Interviewer: The target is the bromodomain of BAZ1A (UniProt Q9NRL2): GGVHELSAFEQLVVELVRHDDSWPFLKLVSKIQVPDYYDIIKKPIALNIIREKVNKCEYKLASEFIDDIELMFSNCFEYNPRNTSEAKAGTRLQAFFHIQAQKL

The starting antibody Fv is: VH: QVQLVESGGGVVQPGRSLRLSCAASGFTFSSYAMHWVRQAPGKGLEWVAVISYDSSKKYSVDSVKGRFTISRDNSKNTLFLQMNSLRAEDTAVYYCARIPYYRGGTYFDPWGQGTTVTVSS VL: QSVLTQPPSVSAAPGQKVTISCSGSSSNIGNEYVSWYQQLPGTAPKLLIYENNKRPSGIPDRFSGSKSGTSTTLGITGLQTGDEADYYCATWDDSLSGYVFGGGTKLTVL

Predicted complex (target, then binder):
């Protein structure tokens, strides 16, 4: 908990954002670009939202932070077929996240 | 063959209305969002509007908002653009186009052949 | 004014190679897939390149696409007179919440 743990969450989010495969996850999917997205995905989340929650100290436990990151990937796999560029990027970024999350 | 065929263009005076139609064949029309894209004479392409597969969501560029209405009839595999309060700057070839992936995408394929709208006094 | 900037024209002799550039920003090309369209005189646009560098069935491999940062490039080798057309890049722009096209590049084969 505390300030040290919040710094670790921020550091991990920065690493995710800098990863080459972060492009599908940087911000919420546009309902204009993808009109059916929010008919399918009911708990939308993206890296910019997670980063804001870290900055506002909204995560009380590391598990809450990890749950939001995993929700982000789960949404990607639910919306996108596995052979799409979005799903492949999600698979690679999730693997990277699991390595980085060992530091928590 | 996947095909889109537009109709309903013509020459009209400013302030008048036209309704464009786009007949689709060769694919499951009701599974796709559909788009209108226009091209003014001697100019580039401009995206105009999109409608979701079930008509529940419709969006358009600011320049036509309130004047143009996109709609569809899935039972007839037909897309429409109702154009009201037409202005000279609406003069263009109007194309209907599909984005091939149901859950959104980043490219248009196929395009119709276009129908010409000329707004002049 | 086009959000995506293309040269207004390019030219080269038959058999040669050209590249057509398309410059944008982080609100479009930098974070979105790019597509390219060929528009032959008097015809509708036709998809040439999707997802930055992929070709649909029927497009020969002398057409290629690439993307780096906020810029994208269409390459055409082995130029033929039938390649004379206008070429447009396109992508989604998050700031405008809409699809955007480049201003178009007229290719002349001399």
């Amino acid at each position: 908990g505390g300030v040290h743990e919040l710094s670790a969450f921020e550091q991990l989010v920065v690493e995710l954002v800098r990863h080459d495969d972060s492009w599908p996850f940087l911000k919420l999917v546009s309902k204009i670009q993808v009109p059916d997205y929010y008919d399918i995905i009911k708990k939308p989340i993206a890296l910019n939202i997670i980063r804001e929650k870290v900055n506002k100290c909204e995560y009380k436990l590391a598990s809450e932070f990890i749950d939001d990151i995993e929700l982000m990937f789960s949404n990607c796999f639910e919306y996108n077929p596995r052979n799409t560029s979005e799903a492949k990027a999600g698979t690679r970024l999730q693997a990277f996240f699991h390595i980085q999350a060992q530091k928590l | 063959q996947v095909q889109l065929v537009e109709s309903g263009g013509g020459v009209v005076q400013p302030g008048r209305s036209l309704r464009l139609s786009c007949a689709a064949s060769g694919f499951t029309f009701s599974s796709y969002a559909m788009h209108w894209v226009r091209q003014a004479p001697g100019k580039g392409l401009e995206w105009v509007a999109v409608i979701s597969y079930d008509s529940s969501k419709k969006y358009s560029v600011d320049s036509v908002k309130g004047r143009f209405t996109i709609s569809r009839d899935n039972s007839k595999n037909t897309l429409f653009l109702q154009m009201n309060s037409l202005r000279a700057e609406d003069t263009a070839v109007y194309y209907c186009a599909r984005i091939p992936y149901y859950r959104g995408g980043t490219y248009f394929d196929p395009w119709g052949q276009g129908t010409t709208v000329t707004v002049s006094s | 004014q086009s959000v995506l900037t293309q040269p207004p024209s390019v030219s080269a002799a038959p058999g040669q190679k050209v590249t057509i550039s398309c410059s944008g920003s982080s609100s479009n090309i930098g974070n979105e897939y790019v597509s390219w369209y060929q528009q032959l005189p008097g015809t509708a646009p036709k998809l040439l390149i999707y997802e930055n560098n992929k070709r649909p069935s029927g497009i020969p491999d002398r057409f290629s696409g690439s993307k780096s940062g906020t810029s994208t490039t269409l390459g055409i080798t082995g130029l033929q007179t039938g390649d004379e057309a206008d070429y447009y890049c396109a992508t989604w722009d998050d700031s405008l919440s809409g699809y955007v096209f480049g201003g178009g590049t007229k290719l002349t084969v001399l």

Designer: All structures and binding effects here are computed by a model, not measured.

Interviewer: Numbering runs sequentially along each chain, with H: for heavy, L: for light and no prefix for the target. What comes of D to E at position H:54, S to G at H:55, K to D at H:57, R to A at H:103 and G to R at H:104?

Designer: Beforehand, H:D54 sits near D39, H:S55 has no steady contact, and H:K57 touches P35 and salt-bridges D39. H:R103 hydrogen-bonds Y79 through its backbone, and H:G104 grazes V34 and Y79. The set ranks better and becomes the working design. H:D57 now salt-bridges K31 and H:R104 rests against E86. Matching charges may help, but no mutation is isolated.

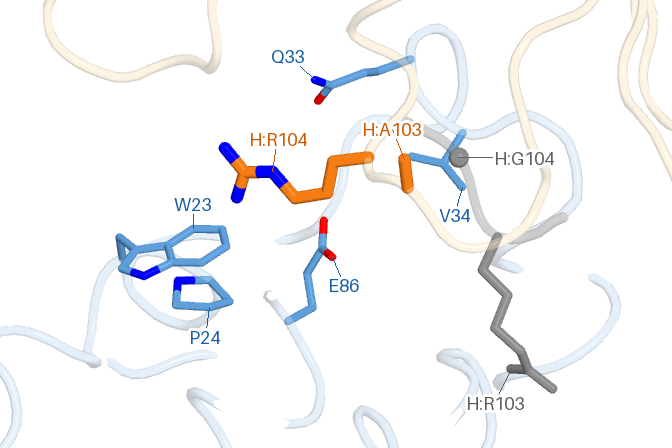
R to A at H:103 and G to R at H:104 near W23, P24 and E86, with old side chains gray, new ones orange and target residues blue. In every panel, a dashed line is a polar contact in that particular model; only those that persist from model to model count as bonds in the text.

Interviewer: What about I to Y at position H:99 with A to S at H:103?

Designer: H:I99 has no steady contact, and H:A103 grazes E86. The pair is a predicted loss and is dropped. H:Y99 hydrogen-bonds the Q33 backbone, but H:W47 leaves I32, so the larger ring may disturb nearby packing.

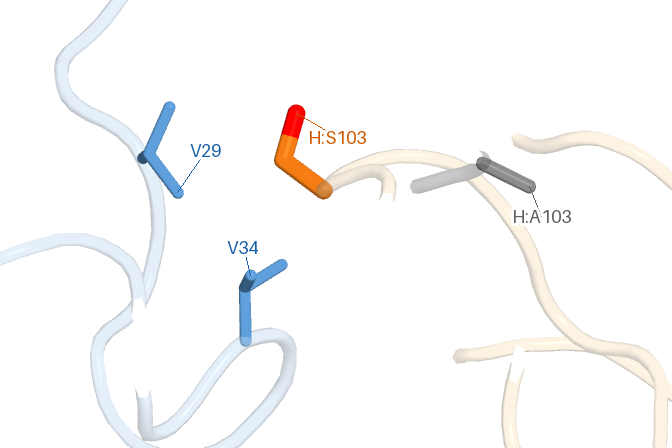
A to S at H:103, beside V29 and V34.

Interviewer: And Y to L at position H:102 with A to S at H:103?

Designer: The old residues lightly touch P81 and E86, respectively. The pair is predicted to be harmless but is not kept. H:L102 meets D36, and H:S103 hydrogen-bonds N80 and E86. Lost packing at K31 and I32 may offset this.

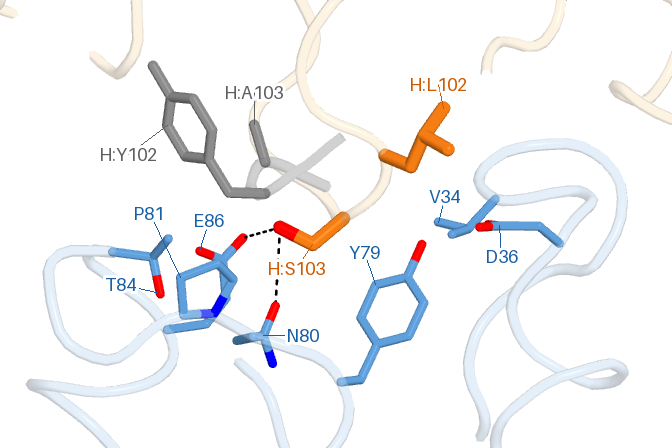
Y to L at H:102 and A to S at H:103, among D36, Y79, N80 and E86.

Interviewer: How does V to I at position H:50 fare with A to S at H:103?

Designer: H:V50 brushes I32 and P35, and H:A103 brushes E86. The ranking is about level, so the working design stands. The larger H:I50 settles against P35, but packing at K31 and I32 is again lost, perhaps an even trade.

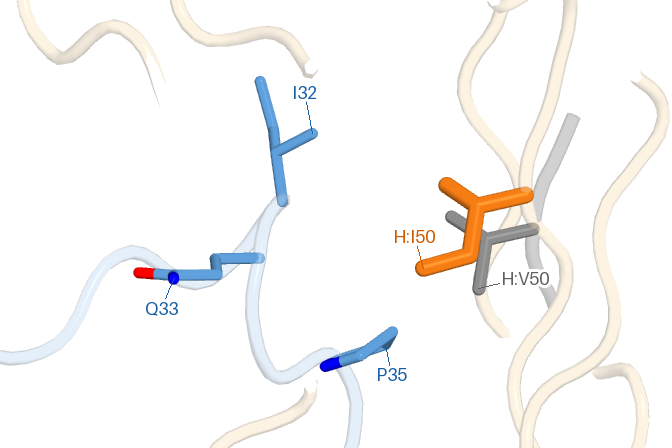
V to I at H:50, near I32, Q33 and P35.

Interviewer: What of I to K at position H:99 with A to S at H:103?

Designer: H:I99 lacks a steady partner, and H:A103 just reaches E86. This is a large predicted loss and is discarded. The model cannot place the binder reliably, so contacts offer no explanation.

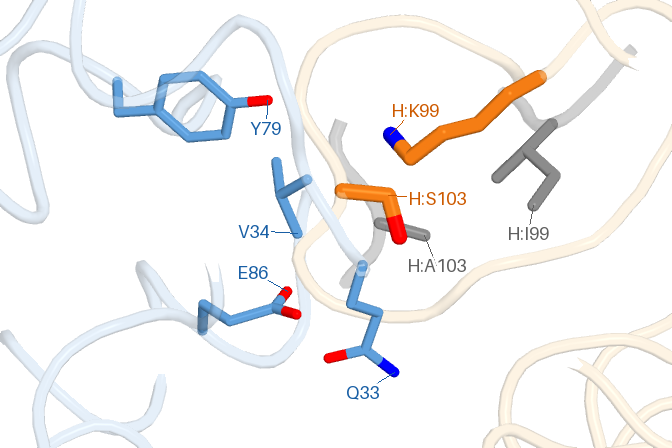
I to K at H:99 and A to S at H:103, with Q33, V34, Y79 and E86.

Interviewer: And Y to F at position L:33?

Designer: L:Y33 lies against W23. The mutation is predicted to be helpful and joins the working design. L:F33 keeps that contact, and no new one explains the gain. Possibly the ring suffices, and the hydroxyl is costly to bury.

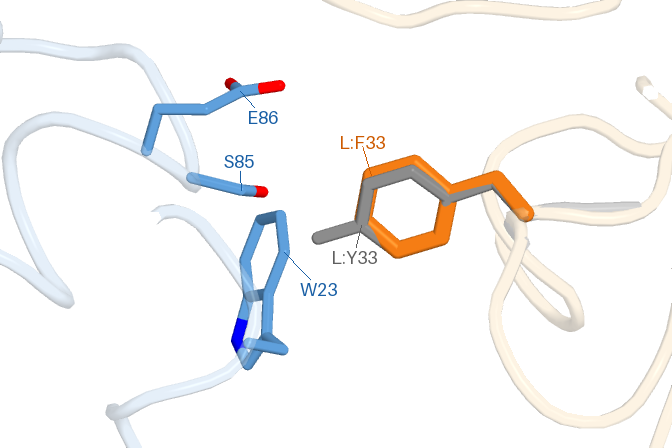
Y to F at L:33, near W23, S85 and E86.

Interviewer: What follows from S to R at position H:56, A to S at H:103 and F to Y at L:33?

Designer: H:S56 has no steady contact, H:A103 skims Y79, N80 and E86, and L:F33 meets W23. The trial ranks worse and is set aside, although H:R56 salt-bridges D39 and L:Y33 hydrogen-bonds S85. The restored hydroxyl may contribute, as may the lost backbone bond from H:R104 to E86.

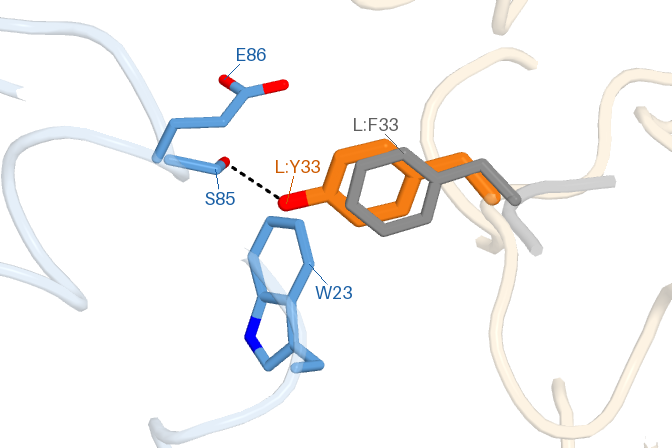
F to Y at L:33, beside W23, S85 and E86.

Interviewer: And I to Q at position H:99, A to S at H:103 and F to Y at L:33?

Designer: H:I99 has no steady partner, H:A103 skims Y79, N80 and E86, and L:F33 contacts W23. The result is a far poorer predicted binder and is dropped. Its placement is too uncertain to suggest why.

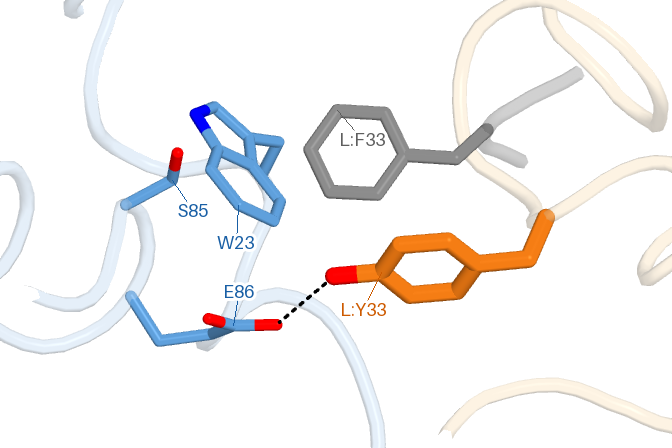
F to Y at L:33, with W23, S85 and E86.

Interviewer: What about A to R at position H:103 alone?

Designer: The alanine lightly touches Y79, N80 and E86. Arginine is predicted to be harmless but is not adopted. It finds no steady contact, while H:Y53 gains D39 and H:V50 and H:S52 lose P35. The position seems tolerant of side-chain size.

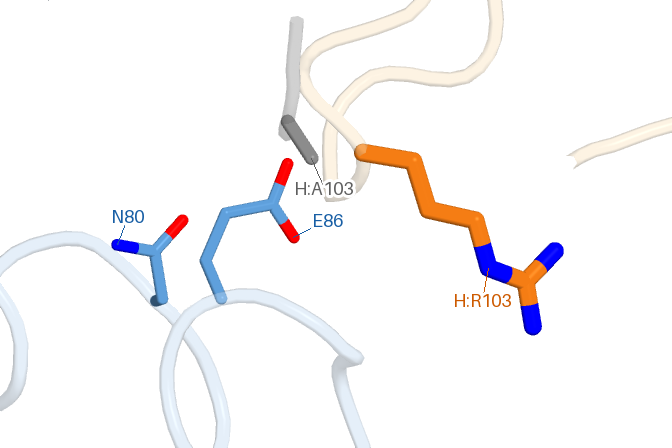
A to R at H:103, near N80 and E86.

Interviewer: How about S to R at position H:31 with I to K at H:99?

Designer: Neither old residue steadily touches the target. The pair is predicted to be harmful and is left behind. H:R31 finds no partner, and H:K99 only grazes Q33. H:D57 loses its salt bridge to K31, which may contribute.

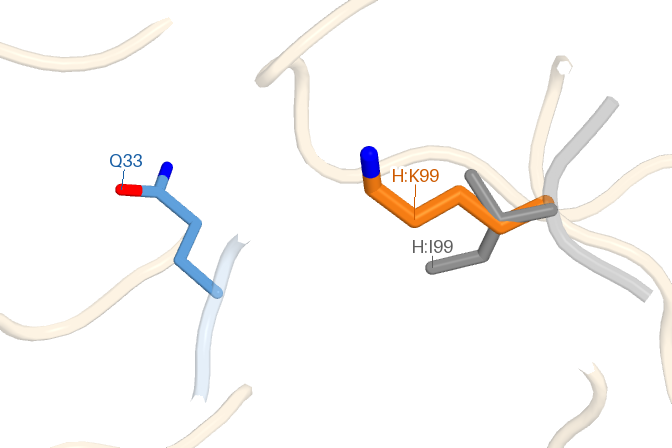
I to K at H:99, beside Q33.

Interviewer: And E to K at position H:54, A to S at H:103 and F to Y at L:33?

Designer: H:E54 sits near the like-charged D39, H:A103 skims Y79, N80 and E86, and L:F33 meets W23. The trial ranks worse, leaving the working design unchanged. H:K54 merely brushes D39, and H:S103 rests on E86. The returning hydroxyl may outweigh any relief of repulsion.

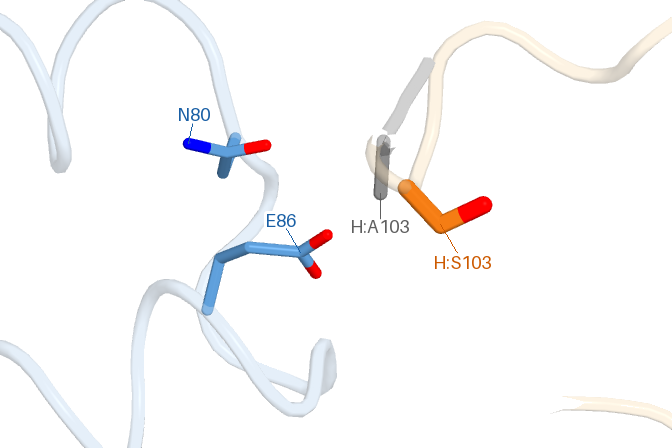
A to S at H:103, near N80 and E86.

Interviewer: What of I to K at position H:99, G to A at H:105 and Y to H at H:107?

Designer: None of the old residues has a steady target contact. Together the mutations give a large predicted gain and enter the working design. H:K99 grazes Q33 and V34, H:A105 grazes Q33, and H:H107 has no steady partner. Elsewhere, H:D57 and H:Y59 gain packing against P35, and H:Y101 against Y79. Since lysine accompanies predicted losses in other combinations, its new neighbours may reshape the loop to accommodate it.

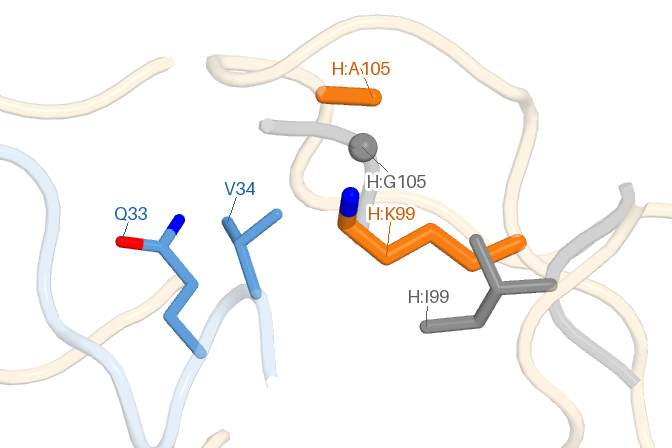
I to K at H:99 and G to A at H:105, near Q33 and V34.

Interviewer: And D to N at position H:57 with R to N at H:104?

Designer: H:D57 touches P35 near the acidic D39. H:R104 spans W23, P24, V29 and E86 and hydrogen-bonds the P24 and K27 backbones. The pair is a predicted loss and is not kept. H:N57 hydrogen-bonds D39 and the P35 backbone, while H:N104 retains W23 and E86 but loses the rest. Its shorter reach is a plausible cause.

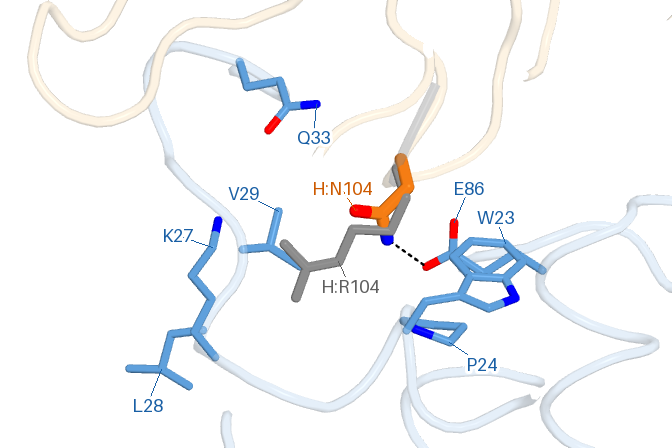
R to N at H:104, among W23, P24, K27, V29 and E86.

Interviewer: What about S to N at position H:56, F to V at L:33 and W to N at L:92?

Designer: H:S56 brushes D39, L:F33 meets W23, and L:W92 covers S30, I32 and Q33. This is a poorer predicted binder and is dropped. H:N56 has no steady contact, L:V33 still reaches W23, and L:N92 keeps only Q33. Losing two aromatic surfaces probably thins the packing.

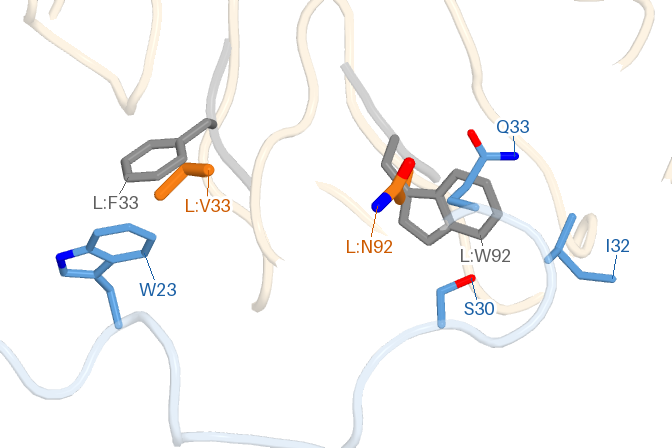
W to N at L:92 and F to V at L:33, with W23, S30, I32 and Q33.

Interviewer: Which design ranks best overall?

Designer: The one from the twelfth trial, which also carries the mutations of the first and sixth. It is a far better predicted binder than the start: VH: QVQLVESGGGVVQPGRSLRLSCAASGFTFSSYAMHWVRQAPGKGLEWVAVISYEGSDKYSVDSVKGRFTISRDNSKNTLFLQMNSLRAEDTAVYYCARKPYYARATHFDPWGQGTTVTVSS VL: QSVLTQPPSVSAAPGQKVTISCSGSSSNIGNEFVSWYQQLPGTAPKLLIYENNKRPSGIPDRFSGSKSGTSTTLGITGLQTGDEADYYCATWDDSLSGYVFGGGTKLTVL

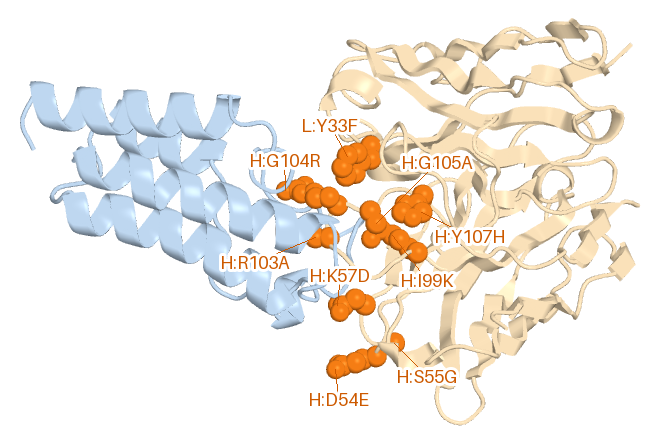
The final complex, with the target pale blue, the binder pale orange and side chains that differ from the start as orange spheres.

Interviewer: What does this target want from a binder?

Designer: The predictions favor a long arginine at H:104, reaching W23, P24, V29 and E86. They favor aromatic packing, with phenylalanine at L:33 against W23, tryptophan at L:92 over S30, I32 and Q33, and tyrosines at H:59 and H:101 against P35 and Y79, respectively. Acidic L:E32 and L:D94 pair with K27, though no trial varies them. H:A103 hydrogen-bonds N80 and E86 through its backbone, and its side chain appears less critical.

They favor H:K99, H:A105 and H:H107 as a set. They argue against changing H:99 without those partners, restoring the hydroxyl at L:33 and, less certainly, shrinking H:104 or L:92. An added hydrogen bond or salt bridge does not by itself promise a predicted gain.